# Substitutions in a nanobody against a Methylobacterium BON domain-containing protein

The starting design was a nanobody (VHH) modelled against the strands and adjoining loops of a BON domain-containing protein from an unclassified Methylobacterium. All structures and binding effects described here were computed, and none was measured.

Target sequence: MAKNSSGSRGKTNPEIEPAYRALVLGKDGSLVGSVRLDSRNDEEACARAKALVDGHAIELWQGVRFIEHFPMGD

Starting nanobody: EVQLQASGGGLVQPGGSLRLSCAASGITVSDNIMSWYRQAPGKQREVVATIFPGGITRYQDSVEGRFTISRDMAKNTVYLQMNSLKPEDTAVYFCNAFDISGDGNQYWGQGTQVTVSS

Modelled complex:
Amino acid sequence: MAKNSSGSRGKTNPEIEPAYRALVLGKDGSLVGSVRLDSRNDEEACARAKALVDGHAIELWQGVRFIEHFPMGD
Amino acid sequence: EVQLQASGGGLVQPGGSLRLSCAASGITVSDNIMSWYRQAPGKQREVVATIFPGGITRYQDSVEGRFTISRDMAKNTVYLQMNSLKPEDTAVYFCNAFDISGDGNQYWGQGTQVTVSS
Repeated sequence: MAKNSSGSRGKTNPEIEPAYRALVLGKDGSLVGSVRLDSRNDEEACARAKALVDGHAIELWQGVRFIEHFPMGD
Repeated sequence: EVQLQASGGGLVQPGGSLRLSCAASGITVSDNIMSWYRQAPGKQREVVATIFPGGITRYQDSVEGRFTISRDMAKNTVYLQMNSLKPEDTAVYFCNAFDISGDGNQYWGQGTQVTVSS
């Protein structure tokens, strides 16, 4: 009973959910770097990832889940 | 401890084929962004092919249609099948893993030399 089954709610401790990451891509698609985002949801993470676009395309992931590709610009 | 062991390089004639292998330990290839990079003498290292956790692949324009990246989950190994090789494909090829779900580190294998010459 004292196990961690606060169940569906408390669930999964936030630390168990994979972090959002913005991958910084070179023009050839290489991984130049990455930035971990402390975002609460996809919408917030997308907004923060878009703000990182500056001469490099950005790809937003949460763990192994792909969310969106933000191109470097036209 | 993460180890990536690349192999399969060699000397081939133009138009020939090679298959590179990258045997991984300490990571699971399907949980990582796996890439092949190459570096020719005097040039910057460049990404050639990438396979993502969901199985989507991406290729540098100059190799698309000729190279195929794939993986074997049972062997925890990533491959690069290289067909219709050209002299400009001559380079040292490196396997790379990016741990997108974990600590965000990249891991590099030792290079394997591919030489395309008549």

Numbering is sequential along each chain. Nanobody Ile33 and Phe98 lay against target Leu31, whose backbone formed hydrogen bonds with nanobody Tyr37 and Gln106. In CDR2, Phe52 and Pro53 rested on target Trp61, and Arg58 made a salt bridge with target Glu59. CDR3 also covered target Arg21 and Leu23, while framework Val47 met the target loop from Asp28 to Ser30. This design was the first template, meaning the best design so far, on which each trial was built.

## Trial 1: D103E

Predicted binding was essentially unchanged by D103E, and the template was kept. Asp103 in CDR3 only grazed target Arg21, and the longer glutamate, with the same charge, did no more.

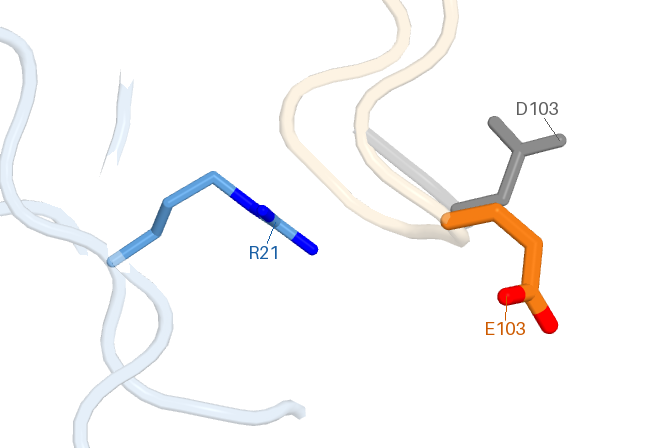
D103E beside target Arg21, with the old side chain in gray, the new one in orange and the target in blue. Here and below, any dashes link polar atoms that lie close in one sampled model; the description keeps to bonds found in a majority of the models.

## Trial 2: P53I/R58Y/G102N

The P53I/R58Y/G102N variant scored below the template and was dropped. Pro53 had touched target Trp61 and Val64, Arg58 had paired with target Glu59, and the Gly102 backbone had hydrogen-bonded to target Arg21. The variant could not be placed reliably, and no single substitution could be blamed.

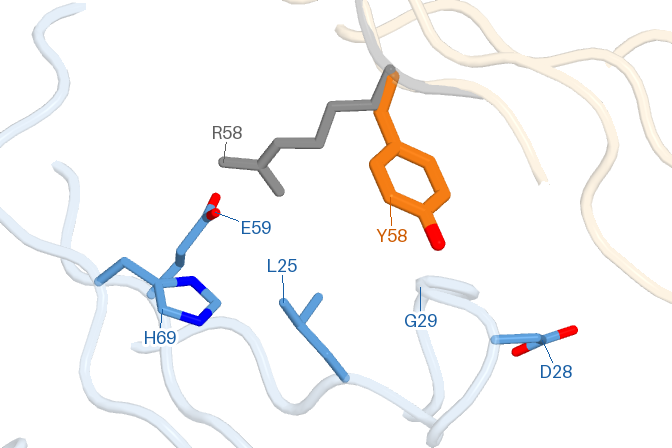
R58Y laid onto the template's pose, near target Asp28, Gly29 and Glu59.

## Trial 3: P53T

P53T alone reduced predicted binding, so proline stayed. Its ring had sat against target Trp61 and Val64, whereas the threonine variant's position was uncertain. A polar, less constrained residue may suit this nonpolar patch poorly or loosen CDR2.

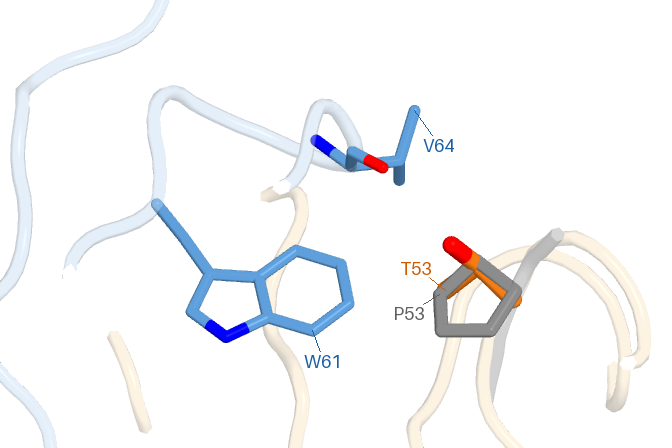
P53T laid onto the template's pose, with target Trp61 and Val64.

## Trial 4: R58H

Computed binding went down with R58H, which was discarded. No dependable pose emerged. Histidine is shorter than arginine and mostly uncharged, so it probably gave up the salt bridge to target Glu59 without offering anything in return.

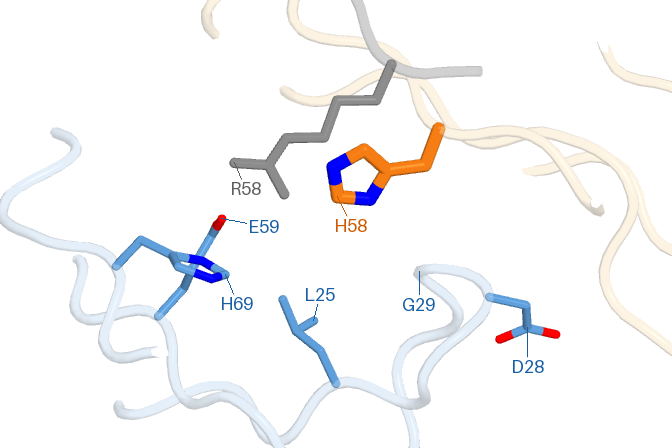
R58H among target Leu25, Asp28, Gly29, Glu59 and His69.

## Trial 5: F52Y/R58Y/F98L

F52Y/R58Y/F98L gave a better predicted binder and became the template. Tyr52 kept an aromatic ring on target Trp61. Tyr58 traded the Glu59 salt bridge for a hydrogen bond to the target's Asp28 backbone and packing against Gly29. Leu98 retained the phenylalanine's contacts with target Leu23 and Leu31 but not those with Arg21 and Ser34.

Elsewhere, nanobody Asp31 reached target Val64, Ile100 exchanged target Val64 for Arg21, and Gly104 gained a backbone hydrogen bond to target Ser34. Val47 lost its backbone hydrogen bond to target Asp28, and Ser101 left target Gly63. The gain could be credited only to the substitutions together.

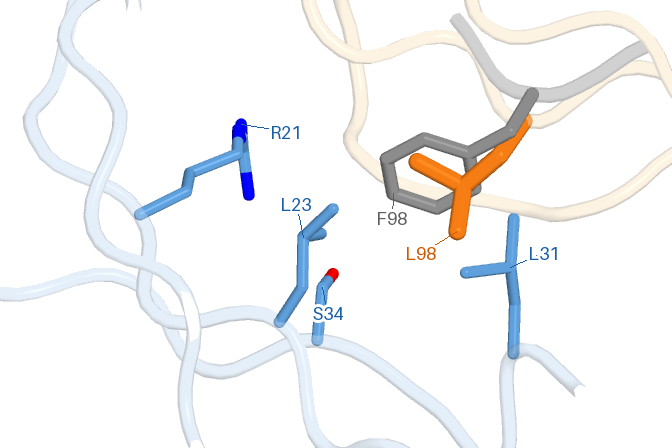
F98L with target Arg21, Leu23, Leu31 and Ser34.

## Trial 6: L98A

Predicted affinity decreased sharply with L98A, and leucine was retained. The variant had no trustworthy pose. Leu98 had spanned target Leu23 and Leu31, and alanine's methyl group was probably too small to cover that hydrophobic surface.

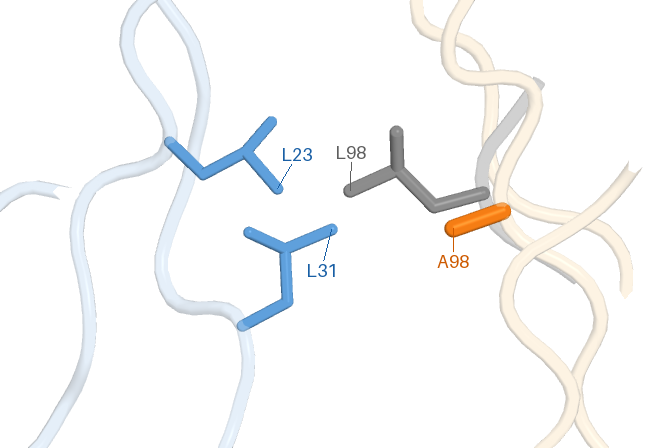
L98A facing target Leu23 and Leu31.

## Trial 7: I33L

The I33L variant scored far below the template and was set aside. Ile33 in CDR1 had leaned on target Leu31, and the modelled complex became unreliable with leucine. The two residues match in size but branch differently, which suggests that shape mattered here.

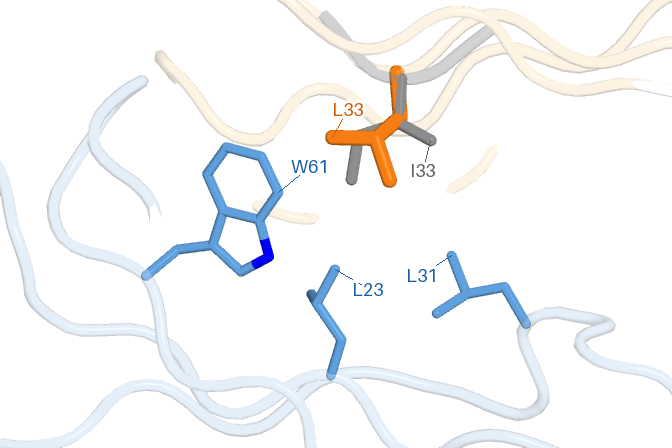
I33L near target Leu23, Leu31 and Trp61.

## Trial 8: G102Y

G102Y left computed binding about level and was not adopted. Tyr102 preserved the backbone hydrogen bond to target Arg21 and added contact with target Gly10, outside the main site, to no evident benefit.

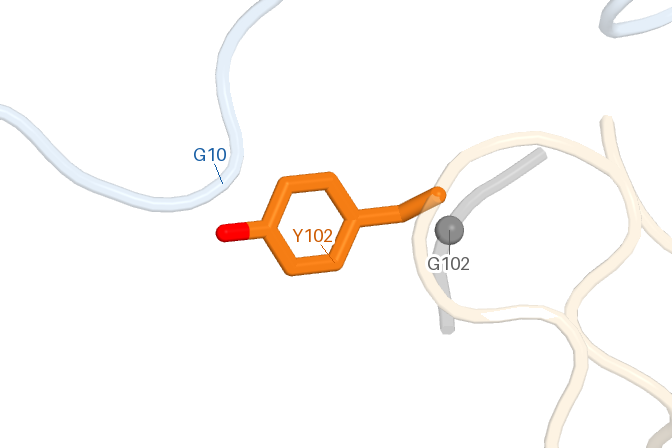
G102Y with target Gly10.

## Trial 9: Y58L

Y58L made a poorer predicted binder, so tyrosine stayed. Tyr58 had engaged the target's Asp28 backbone and Gly29, but leucine, lacking the ring and hydroxyl, found no lasting partner. Nanobody Tyr52 gained packing and a hydrogen bond with target Glu59, and Ser101 returned to target Gly63, but these apparently did not compensate.

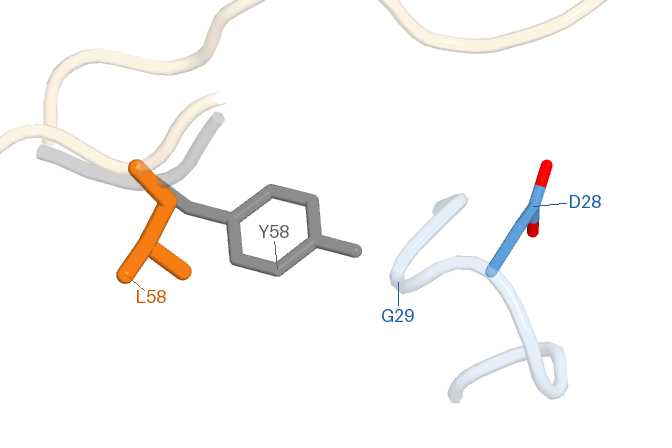
Y58L beside target Asp28 and Gly29.

## Trial 10: L98M

Predicted affinity increased with L98M, which was carried forward. Met98 kept the contacts with target Leu23 and Leu31 and extended to Gly33, while nanobody Ser101 regained target Gly63. The longer, unbranched side chain probably followed this surface more closely, using the room left by the target's glycine.

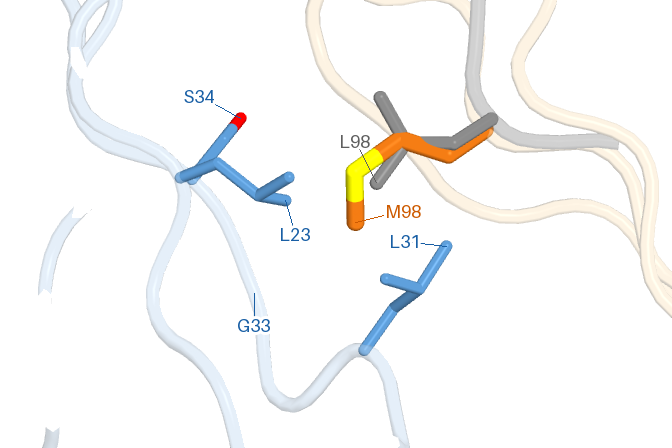
L98M with target Leu23, Leu31, Gly33 and Ser34.

## Trial 11: P53V/M98S/G104W

Computed binding went down steeply with P53V/M98S/G104W, and the template stood. Pro53 and Met98 had supplied nonpolar packing, and Gly104 a backbone hydrogen bond to target Ser34. The new contacts could not be established. A small, polar residue at 98 was a plausible cause, given L98A, but the other substitutions may also have contributed.

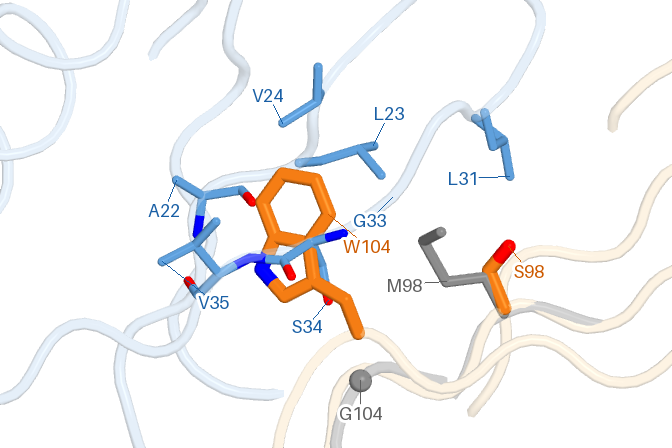
G104W and M98S laid onto the template's pose, near target Leu23, Leu31, Gly33 and Ser34.

## Trial 12: P53F/I100L/S101G

P53F/I100L/S101G produced a much poorer predicted binder and was rejected. In the template, Pro53 met target Trp61 and Val64, Ile100 met target Arg21 and Trp61, and Ser101 met target Gly63. Changing bulk, branching and flexibility together may have spoiled the fit around Trp61, though there was no credible pose to confirm it.

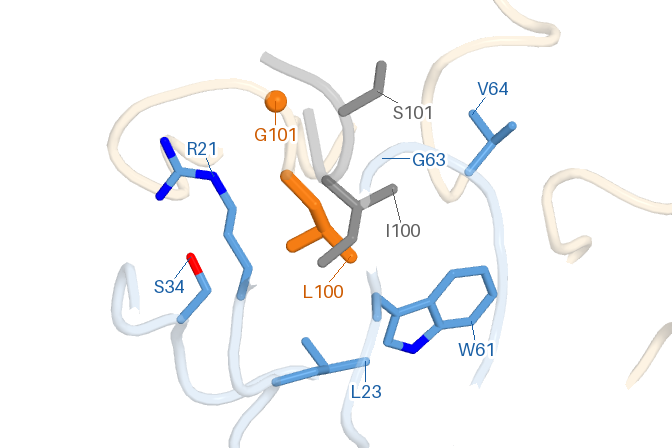
I100L and S101G laid onto the template's pose, near target Arg21, Trp61 and Gly63.

## Trial 13: G102W

Predicted binding was greatly reduced by G102W, so glycine remained. Its backbone had bonded to target Arg21, and the variant's placement was uncertain. Since tyrosine had been tolerated on an earlier template, glycine was not strictly required. The larger indole may have been harder to accommodate, but the contacts did not settle this.

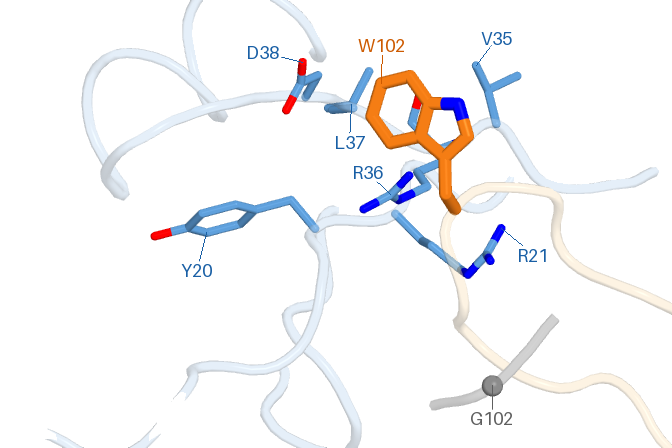
G102W laid onto the template's pose, near target Tyr20, Arg21 and Val35 to Asp38.

## Trial 14: I56R

The I56R variant scored far above the template and replaced it. Ile56 in CDR2 had made no consistent contact, whereas Arg56 formed a salt bridge with target Glu59. The gain probably came from restoring the charge pairing given up in trial 5, now from a position that let Tyr58 keep its own contacts.

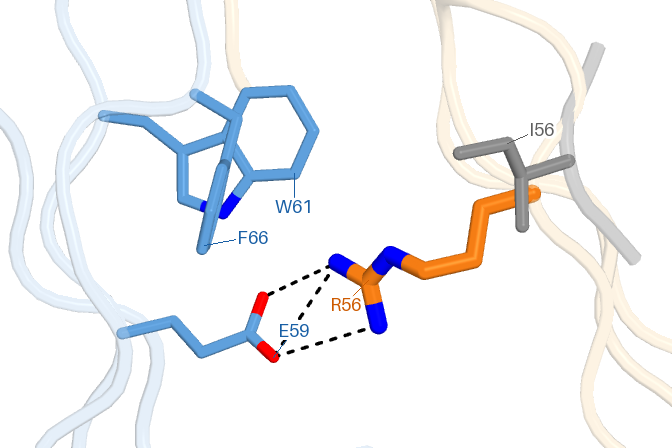
I56R with target Glu59, Trp61 and Phe66.

## Trial 15: G102D

With G102D, predicted affinity decreased markedly, and the substitution was dropped. Gly102 had bonded to target Arg21 through its backbone, and offering that arginine an acidic partner yielded no reliable pose. Repulsion from target Asp38 or the cost of burying a charge might have been responsible, but neither was shown.

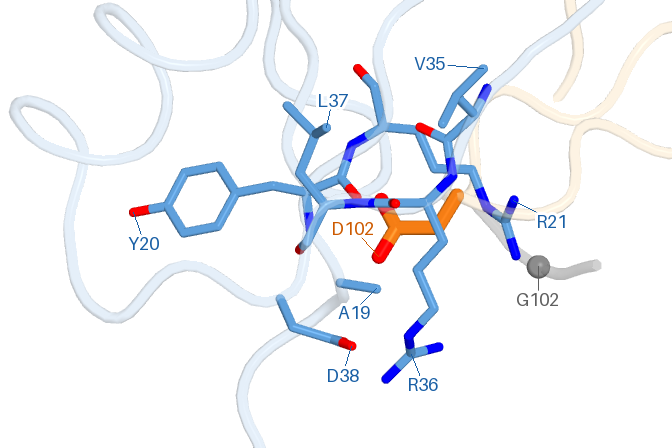
G102D laid onto the template's pose, near target Arg21, Arg36 and Asp38.

## Trial 16: Y58S/N96I/S101A

Y58S/N96I/S101A lowered computed binding and was not kept. Ser58 lost the tyrosine's hold on target Asp28 and Gly29. Asn96 had only brushed target Leu31, and Ile96 made no stable contact, while Ala101 touched target Gly63 as serine had. The loss at 58 was the likeliest cause, echoing Y58L, although it was not isolated.

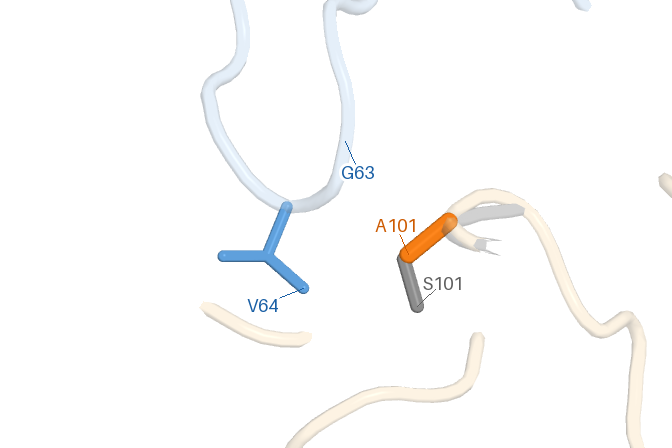
S101A beside target Gly63 and Val64.

## The final design

The best design was the template from trial 14, carrying F52Y/I56R/R58Y/F98M relative to the start. It was a far better predicted binder than the starting nanobody, and its interface was modelled with confidence.

Final nanobody: EVQLQASGGGLVQPGGSLRLSCAASGITVSDNIMSWYRQAPGKQREVVATIYPGGRTYYQDSVEGRFTISRDMAKNTVYLQMNSLKPEDTAVYFCNAMDISGDGNQYWGQGTQVTVSS

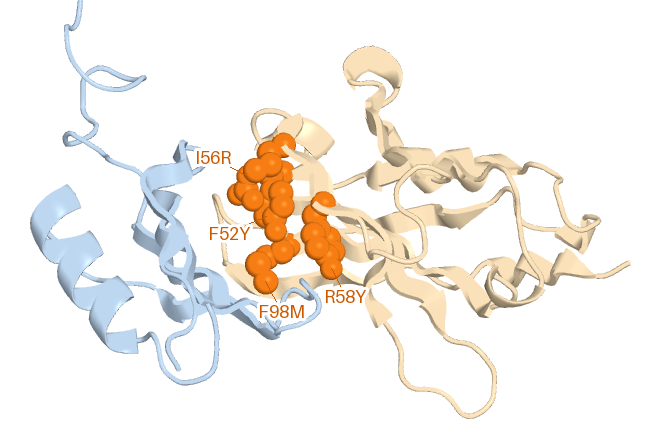
The final complex, with the target in pale blue, the nanobody in pale orange and the side chains that differ from the start as orange spheres.

## What this target wants from a binder

The predictions favored closely fitted hydrophobic side chains over target Leu23 and Leu31, namely isoleucine at nanobody position 33 and methionine at 98. Around target Trp61, they favored keeping Pro53, accompanied in the best design by Tyr52 and Ile100. Nanobody Tyr37 and Gln106 bonded to the target's Leu31 backbone and Val47 covered the adjacent loop, but these were never varied.

Among polar contacts, the predictions favored arginine at 56 to pair with target Glu59, the largest gain from a single substitution, together with tyrosine at 58 to reach the target's Asp28 backbone.

They disfavored alanine at 98, leucine at 33, threonine at 53, histidine or leucine at 58, and tryptophan or aspartate at 102. Nanobody positions 102 to 104 held target Arg21 and Ser34 through backbone hydrogen bonds, and no variant with a larger side chain there improved predicted binding.